The target is the protein component of ribonuclease P from Waddlia chondrophila, part of the enzyme that trims precursor tRNAs. The site combines a helical face, where hydrophobic side chains lie among charged ones, with the edge of a neighbouring strand.

Target sequence: MRACFSKQSRLLKKYQFLRVVRYGKRHAGNFLVVESVKNRLNRSRLGITVSRKFGKAVQRNRFKRLIREGFRQLGSLRNSGIDIHVKPRSKAKDVDFEMMRTELSALLKFVLESC

Starting nanobody (VHH): QVQLVESGGGLVQPGGSLRLSCAASGSISSFFIVGWYRQAPGEQRESVASMFSDGSTLYADSVKGRFTISRDNAKNTVALQMNSLKPEDTAVYYCHALRFIGRRAVTYWGQGTQVTVSS

All structures and outcomes here are computed from modelled interfaces, and none is measured. Residues are numbered sequentially along each chain, without an antibody scheme.

At the start, the binder's F32 and F100 cover the target helix around A106 and F110, while its D54 pairs with target K109. In CDR3, R103 and A105 form backbone hydrogen bonds with target A28.

## Variant 1

Should F32I+R103Y go into affinity maturation?

Result: No; it is predicted to undermine binding severely. Originally, F32 in CDR1 rests against target A106, K109, F110 and E113, and R103 lies along target K25, R26 and H27. With both the helix and strand contacts altered, no reliable pose emerges, and neither change can be blamed alone.

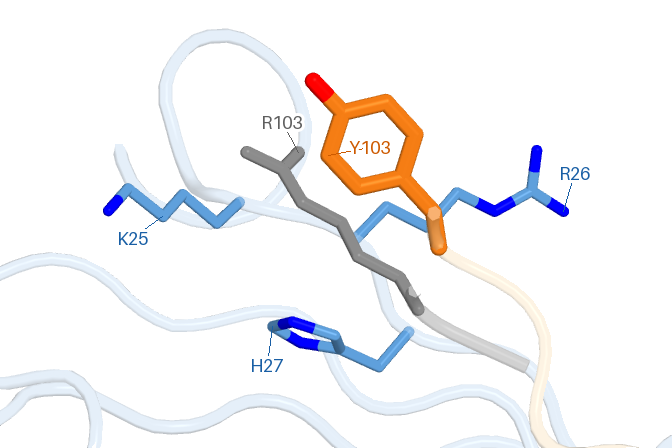
R103Y is shown with the old side chain in gray, the new in orange, and target K25, R26 and H27 in blue. Dashes in these pictures mark polar contacts in a single prediction; the text goes by what most predictions agree on, which may be fewer bonds.

## Variant 2

True or false: F32I+F52L changes the starting design's binding very little?

Result: False; predicted binding deteriorates sharply. F32 and CDR2's F52 both lean on target K109, and the variant cannot be placed with confidence. Flat rings may cover the lysine's hydrocarbon stem better than smaller, branched chains. The start remains the working design.

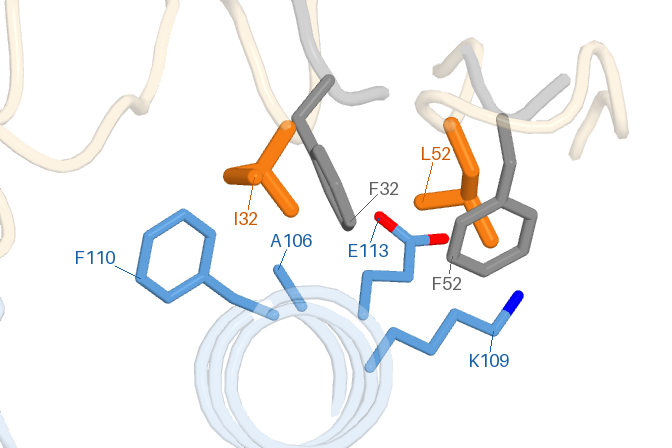
F32I+F52L appears beside target A106, K109, F110 and E113.

## Variant 3

Suppose Y59K+L98I were present. Would this be a poorer binder?

Result: No, a better one in the model, so both changes carry forward. Position 59 in CDR2 makes no lasting target contact as either residue, and position 98 in CDR3 meets target A106 either way. The contacts do not explain the gain.

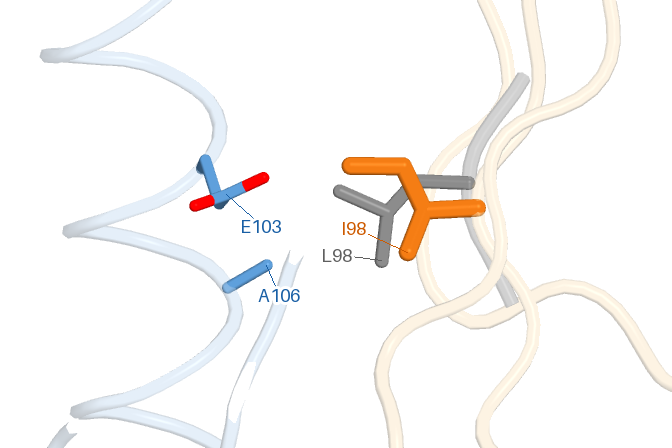
L98I appears near target E103 and A106.

## Variant 4

Does F52D+D54W strengthen the binder's hold?

Result: No, predicted binding gets far weaker. In the working design, F52 touches target S105 and K109, while D54 forms a salt bridge with that lysine. The variant finds no dependable pose, suggesting that a ring and an acid cannot simply trade places in CDR2.

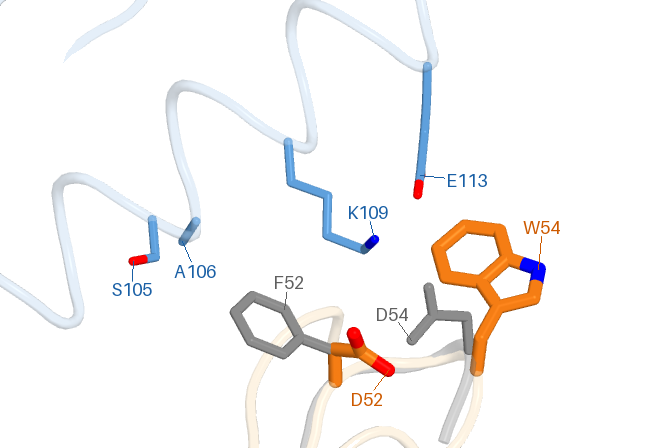
F52D+D54W is laid onto the earlier pose beside target S105, A106, K109 and E113.

## Variant 5

How does binding shift, if at all, with I33M+A105T?

Result: It is predicted to shift upward, and both changes are kept. In CDR1, M33 retains the contact with target A106 and also reaches T102. The binder's T105 keeps its backbone bond while adding contact with target G29 and L107. Elsewhere, binder S47 and S56 gain hydrogen bonds to target E98 and K109 respectively, and F52 meets target L74. Broader coverage probably helps, though neither change is isolated.

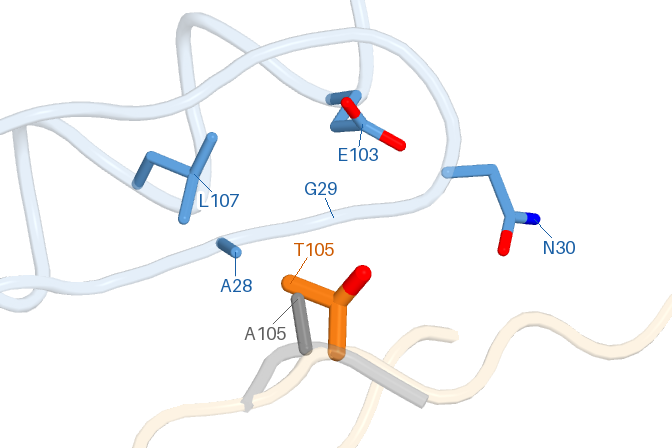
A105T appears among target A28, G29 and L107.

## Variant 6

How does L58M+F100L affect the thermodynamic favourability of binding?

Result: The computed favourability drops steeply. Beforehand, L58 in CDR2 touches target Q73, and F100 in CDR3 covers target A106, L107 and F110. Afterwards the pose is uncertain. Leucine may fill that hydrophobic patch less well than a ring.

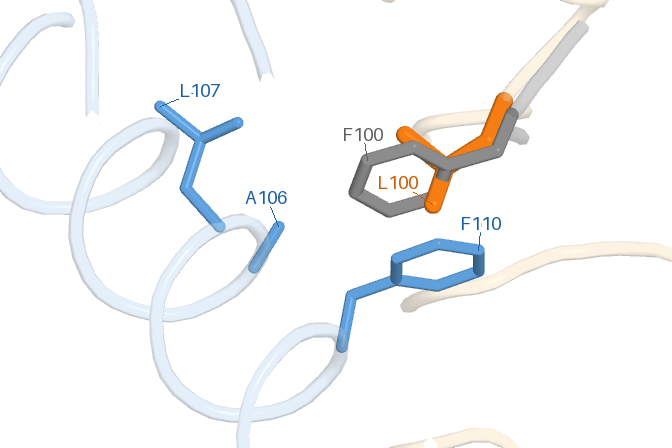
F100L is laid onto the earlier pose against target A106, L107 and F110.

## Variant 7

Does I98V+F100Y belong in an affinity-maturation round?

Result: No; it is expected to weaken binding greatly. Valine shortens a side chain that rests on target T102 and A106, while tyrosine adds a polar hydroxyl to the ring covering the hydrophobic patch. Either could explain why no convincing pose remains.

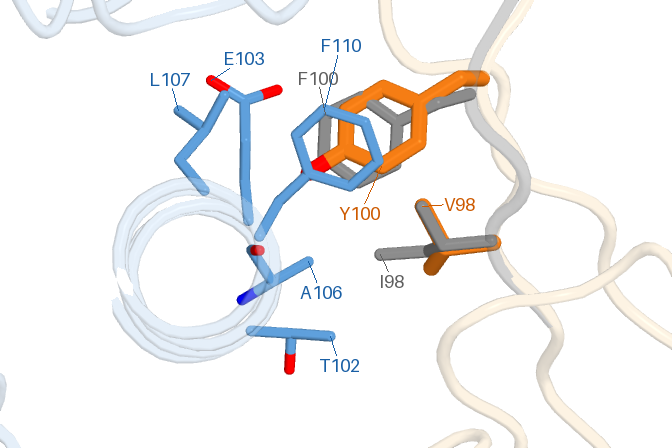
I98V+F100Y is laid onto the earlier pose near target T102, A106, L107 and F110.

## Variant 8

True or false: F32Y+R103G makes little difference to binding?

Result: False; modelled binding is far worse, and the binder sits differently. Y32 leaves the phenylalanine's site to touch target F31 and hydrogen-bond with target E103. G103 loses the strand and only grazes target E98. The added hydroxyl, glycine's flexibility or both may disfavour the earlier arrangement.

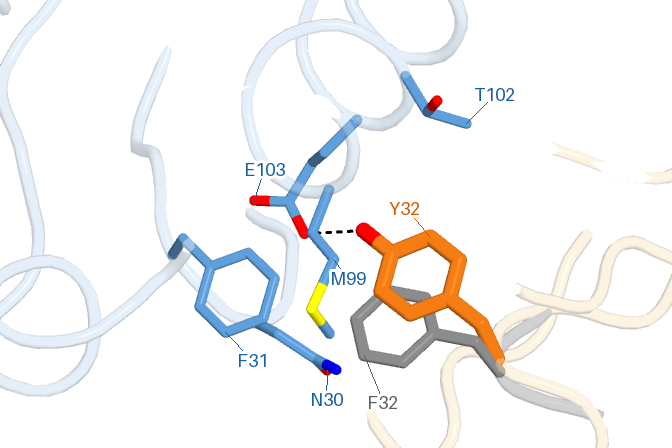
F32Y appears near target F31 and E103, with the old binder laid onto the new pose.

## Variant 9

Suppose the binder carried V34M+T105A. Would it bind more poorly?

Result: No, it is predicted to bind better, and this becomes the working design. Position 34 in CDR1 has no stable target contact before or after. Restoring A105 keeps the backbone bond to target A28 but gives up target G29 and L107, and contacts with target Q73 and L74 also disappear. These losses do not explain the improvement; M34 might act within the nanobody's fold.

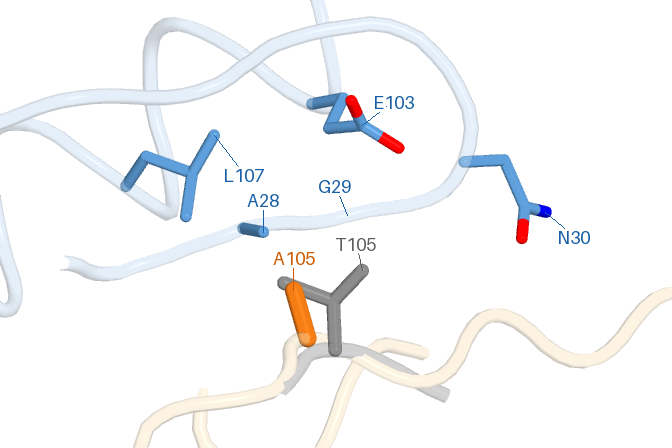
T105A appears beside target A28, G29 and L107.

## Variant 10

Does S56W+H96Y tighten the hold on the target?

Result: No, predicted binding stays roughly level, so neither change is kept. In CDR2, W56 trades a hydrogen bond to target K109 for packing against L74 and K109. In CDR3, Y96 presses on target T102, which histidine only brushes, but framework Y37 loses its hydrogen bonds to target E98 and T102. The gains and losses may cancel.

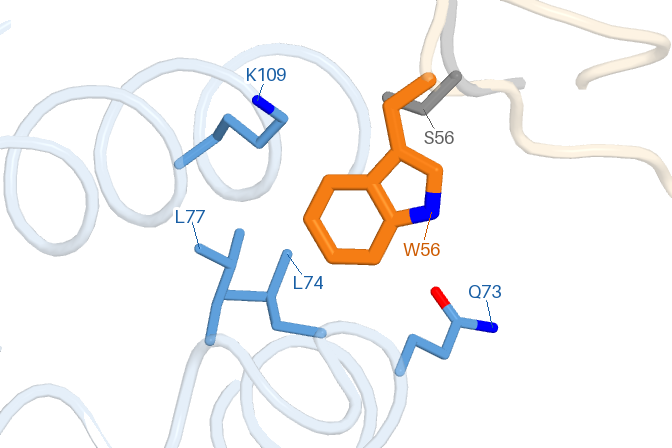
S56W appears among target Q73, L74, L77 and K109.

## Variant 11

Which way, if any, does M33L+D54S move binding?

Result: It hardly moves in the model, and the working design stands. L33 loses target A106 and only skims T102, while S54 gives up the salt bridge to target K109. Removing an acid near target E113 may compensate, as may a new contact between binder F52 and target A106.

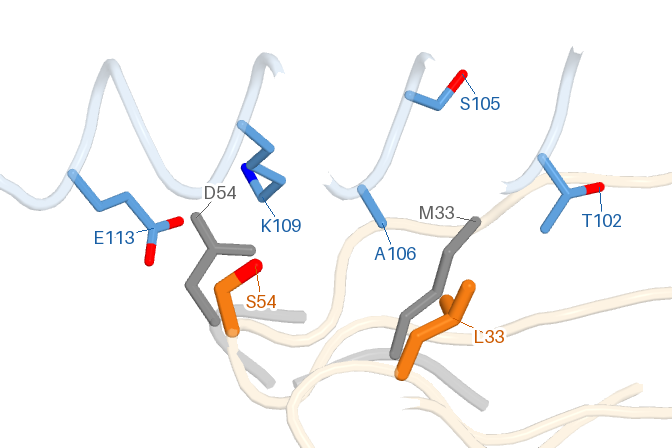
M33L+D54S appears with target T102, A106, K109 and E113.

## Variant 12

What does F100S+R104G do to the favourability of binding?

Result: It is computed to fall a long way, with no trustworthy pose. These CDR3 changes remove both the ring on the target's hydrophobic patch and the arginine resting on target A28. Any relief of repulsion from target R89 seems too small to make up for that.

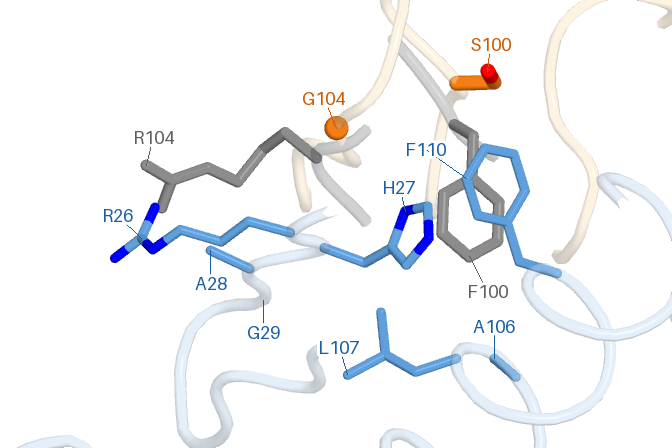
F100S+R104G appears near target A28, A106, L107 and F110.

## Variant 13

Should affinity maturation take up D54S+F100T?

Result: No; predicted binding suffers badly. The binder adopts another pose, with S54 hydrogen-bonding to target N30 and T100 off the hydrophobic patch, scarcely reaching target M99. Since D54S is tolerated alongside M33L, losing F100 is the likelier cause.

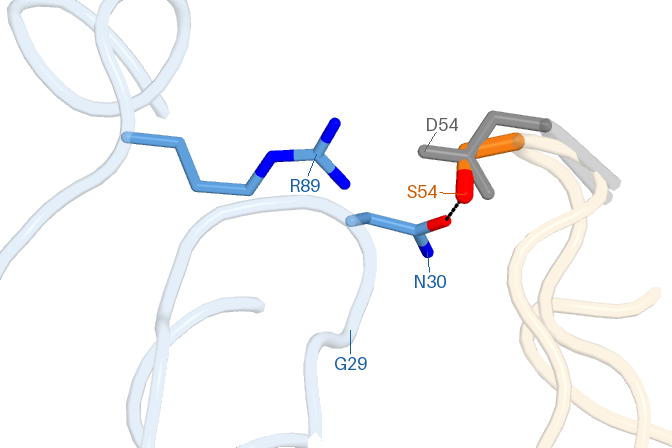
D54S appears near target G29, N30 and R89, with the old binder laid onto the new pose.

## Variant 14

True or false: F32R+A105L leaves binding much as it is?

Result: False; predicted binding deteriorates. R32 keeps target F110 and gains a salt bridge with E113, but loses A106 and K109. The binder's L105 keeps its backbone bond and adds target G29, E103 and L107. Meanwhile, M33 loses target A106 and Y37 loses target E98, so the new contacts apparently fail to repay the lost ones.

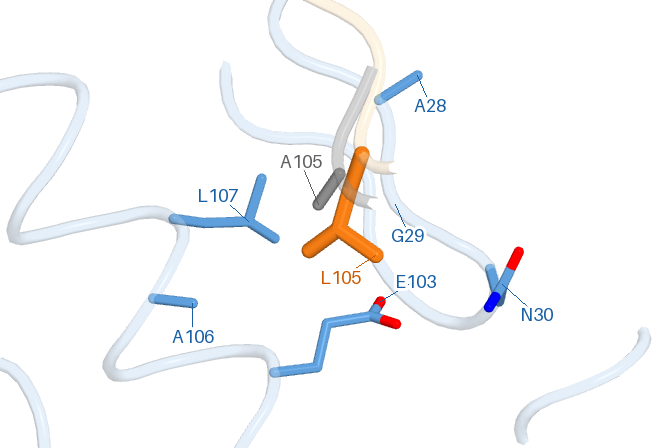
A105L appears among target A28, G29, E103 and L107.

## Variant 15

How does binding respond, if at all, to D54Q+S56Y?

Result: It shifts downward in the model. The salt bridge and hydrogen bond to target K109 both vanish: Q54 merely grazes target E113, and Y56 lies against target L74 and K109. Binder R104 also loses target A28. Losing both of the lysine's polar partners may cost more than losing one.

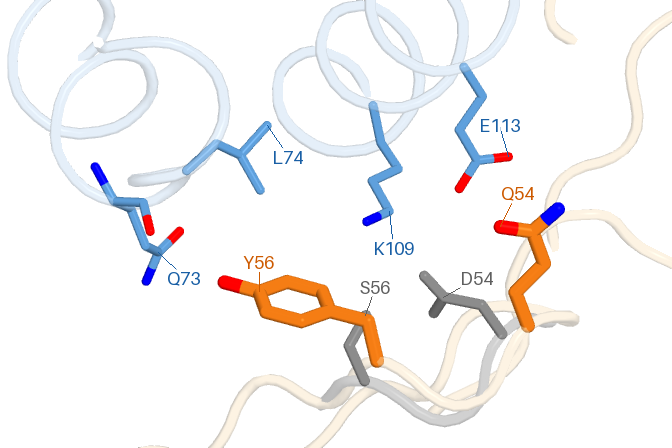
D54Q+S56Y appears beside target Q73, L74, K109 and E113.

## Variant 16

Does S56E+R103S give the binder a firmer grip?

Result: No, expected binding is about the same, and the changes are not kept. E56 turns the hydrogen bond with target K109 into a salt bridge. S103 loses packing on target K25 and R26, along with the like charge near K25, but keeps H27 and the backbone bond to A28. That backbone pairing may matter more than the arginine.

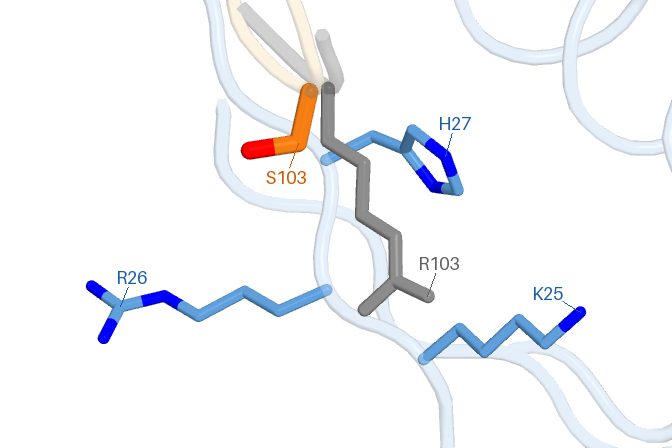
R103S appears alongside target K25, R26 and H27.

## Variant 17

How is the favourability of binding affected by D54E+G102V?

Result: It is predicted to fall greatly, and the pose shifts. E54 leaves target K109 for N30 and a salt bridge with R89. In CDR3, V102 loses glycine's faint contact with target F110, and R104 comes off target A28. A longer acid or a stiffer loop could be responsible.

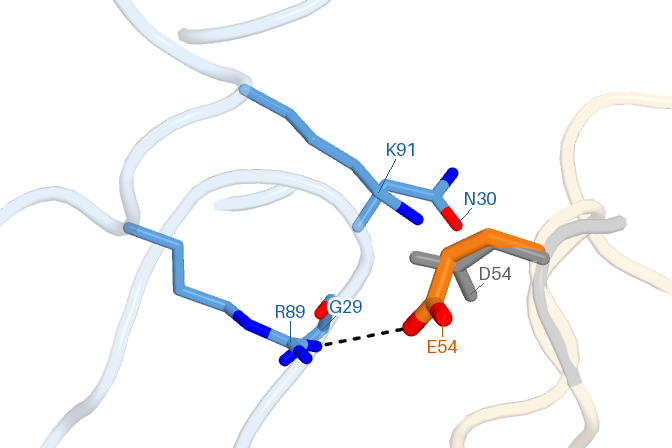
D54E appears near target N30 and R89, with the old binder laid onto the new pose.

## What the target wants

The best design is variant 9, which carries I33M+V34M+Y59K+L98I and is predicted to bind far better than the start.

Final sequence: QVQLVESGGGLVQPGGSLRLSCAASGSISSFFMMGWYRQAPGEQRESVASMFSDGSTLKADSVKGRFTISRDNAKNTVALQMNSLKPEDTAVYYCHAIRFIGRRAVTYWGQGTQVTVSS

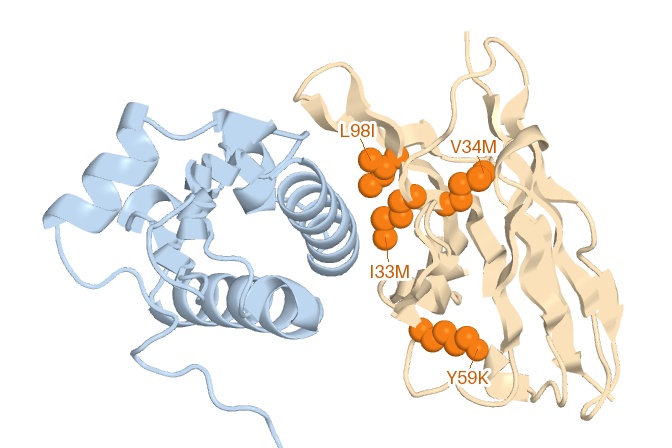
The final complex shows the target in pale blue, the binder in pale orange and the changed side chains as orange spheres.

The predictions favour phenylalanines at binder positions 32 and 100, covering the target helix around A106 and F110. Every variant replacing either fares worse, even with tyrosine, although each carries a second change. Hydrophobic M33 and I98 extend this cover to target T102, and framework Y37 adds hydrogen bonds. The binder's M34 and K59 accompany gains that direct contacts do not explain.

Around target K109, the favoured arrangement is binder F52 with a salt bridge or hydrogen bond from position 54 or 56. Along the strand, it is backbone pairing from binder positions 103 and 105 to target A28, with alanine sufficient at 105. The predictions argue against giving up the phenylalanines, leaving the lysine without a polar partner, or adding bulk merely to gain contacts.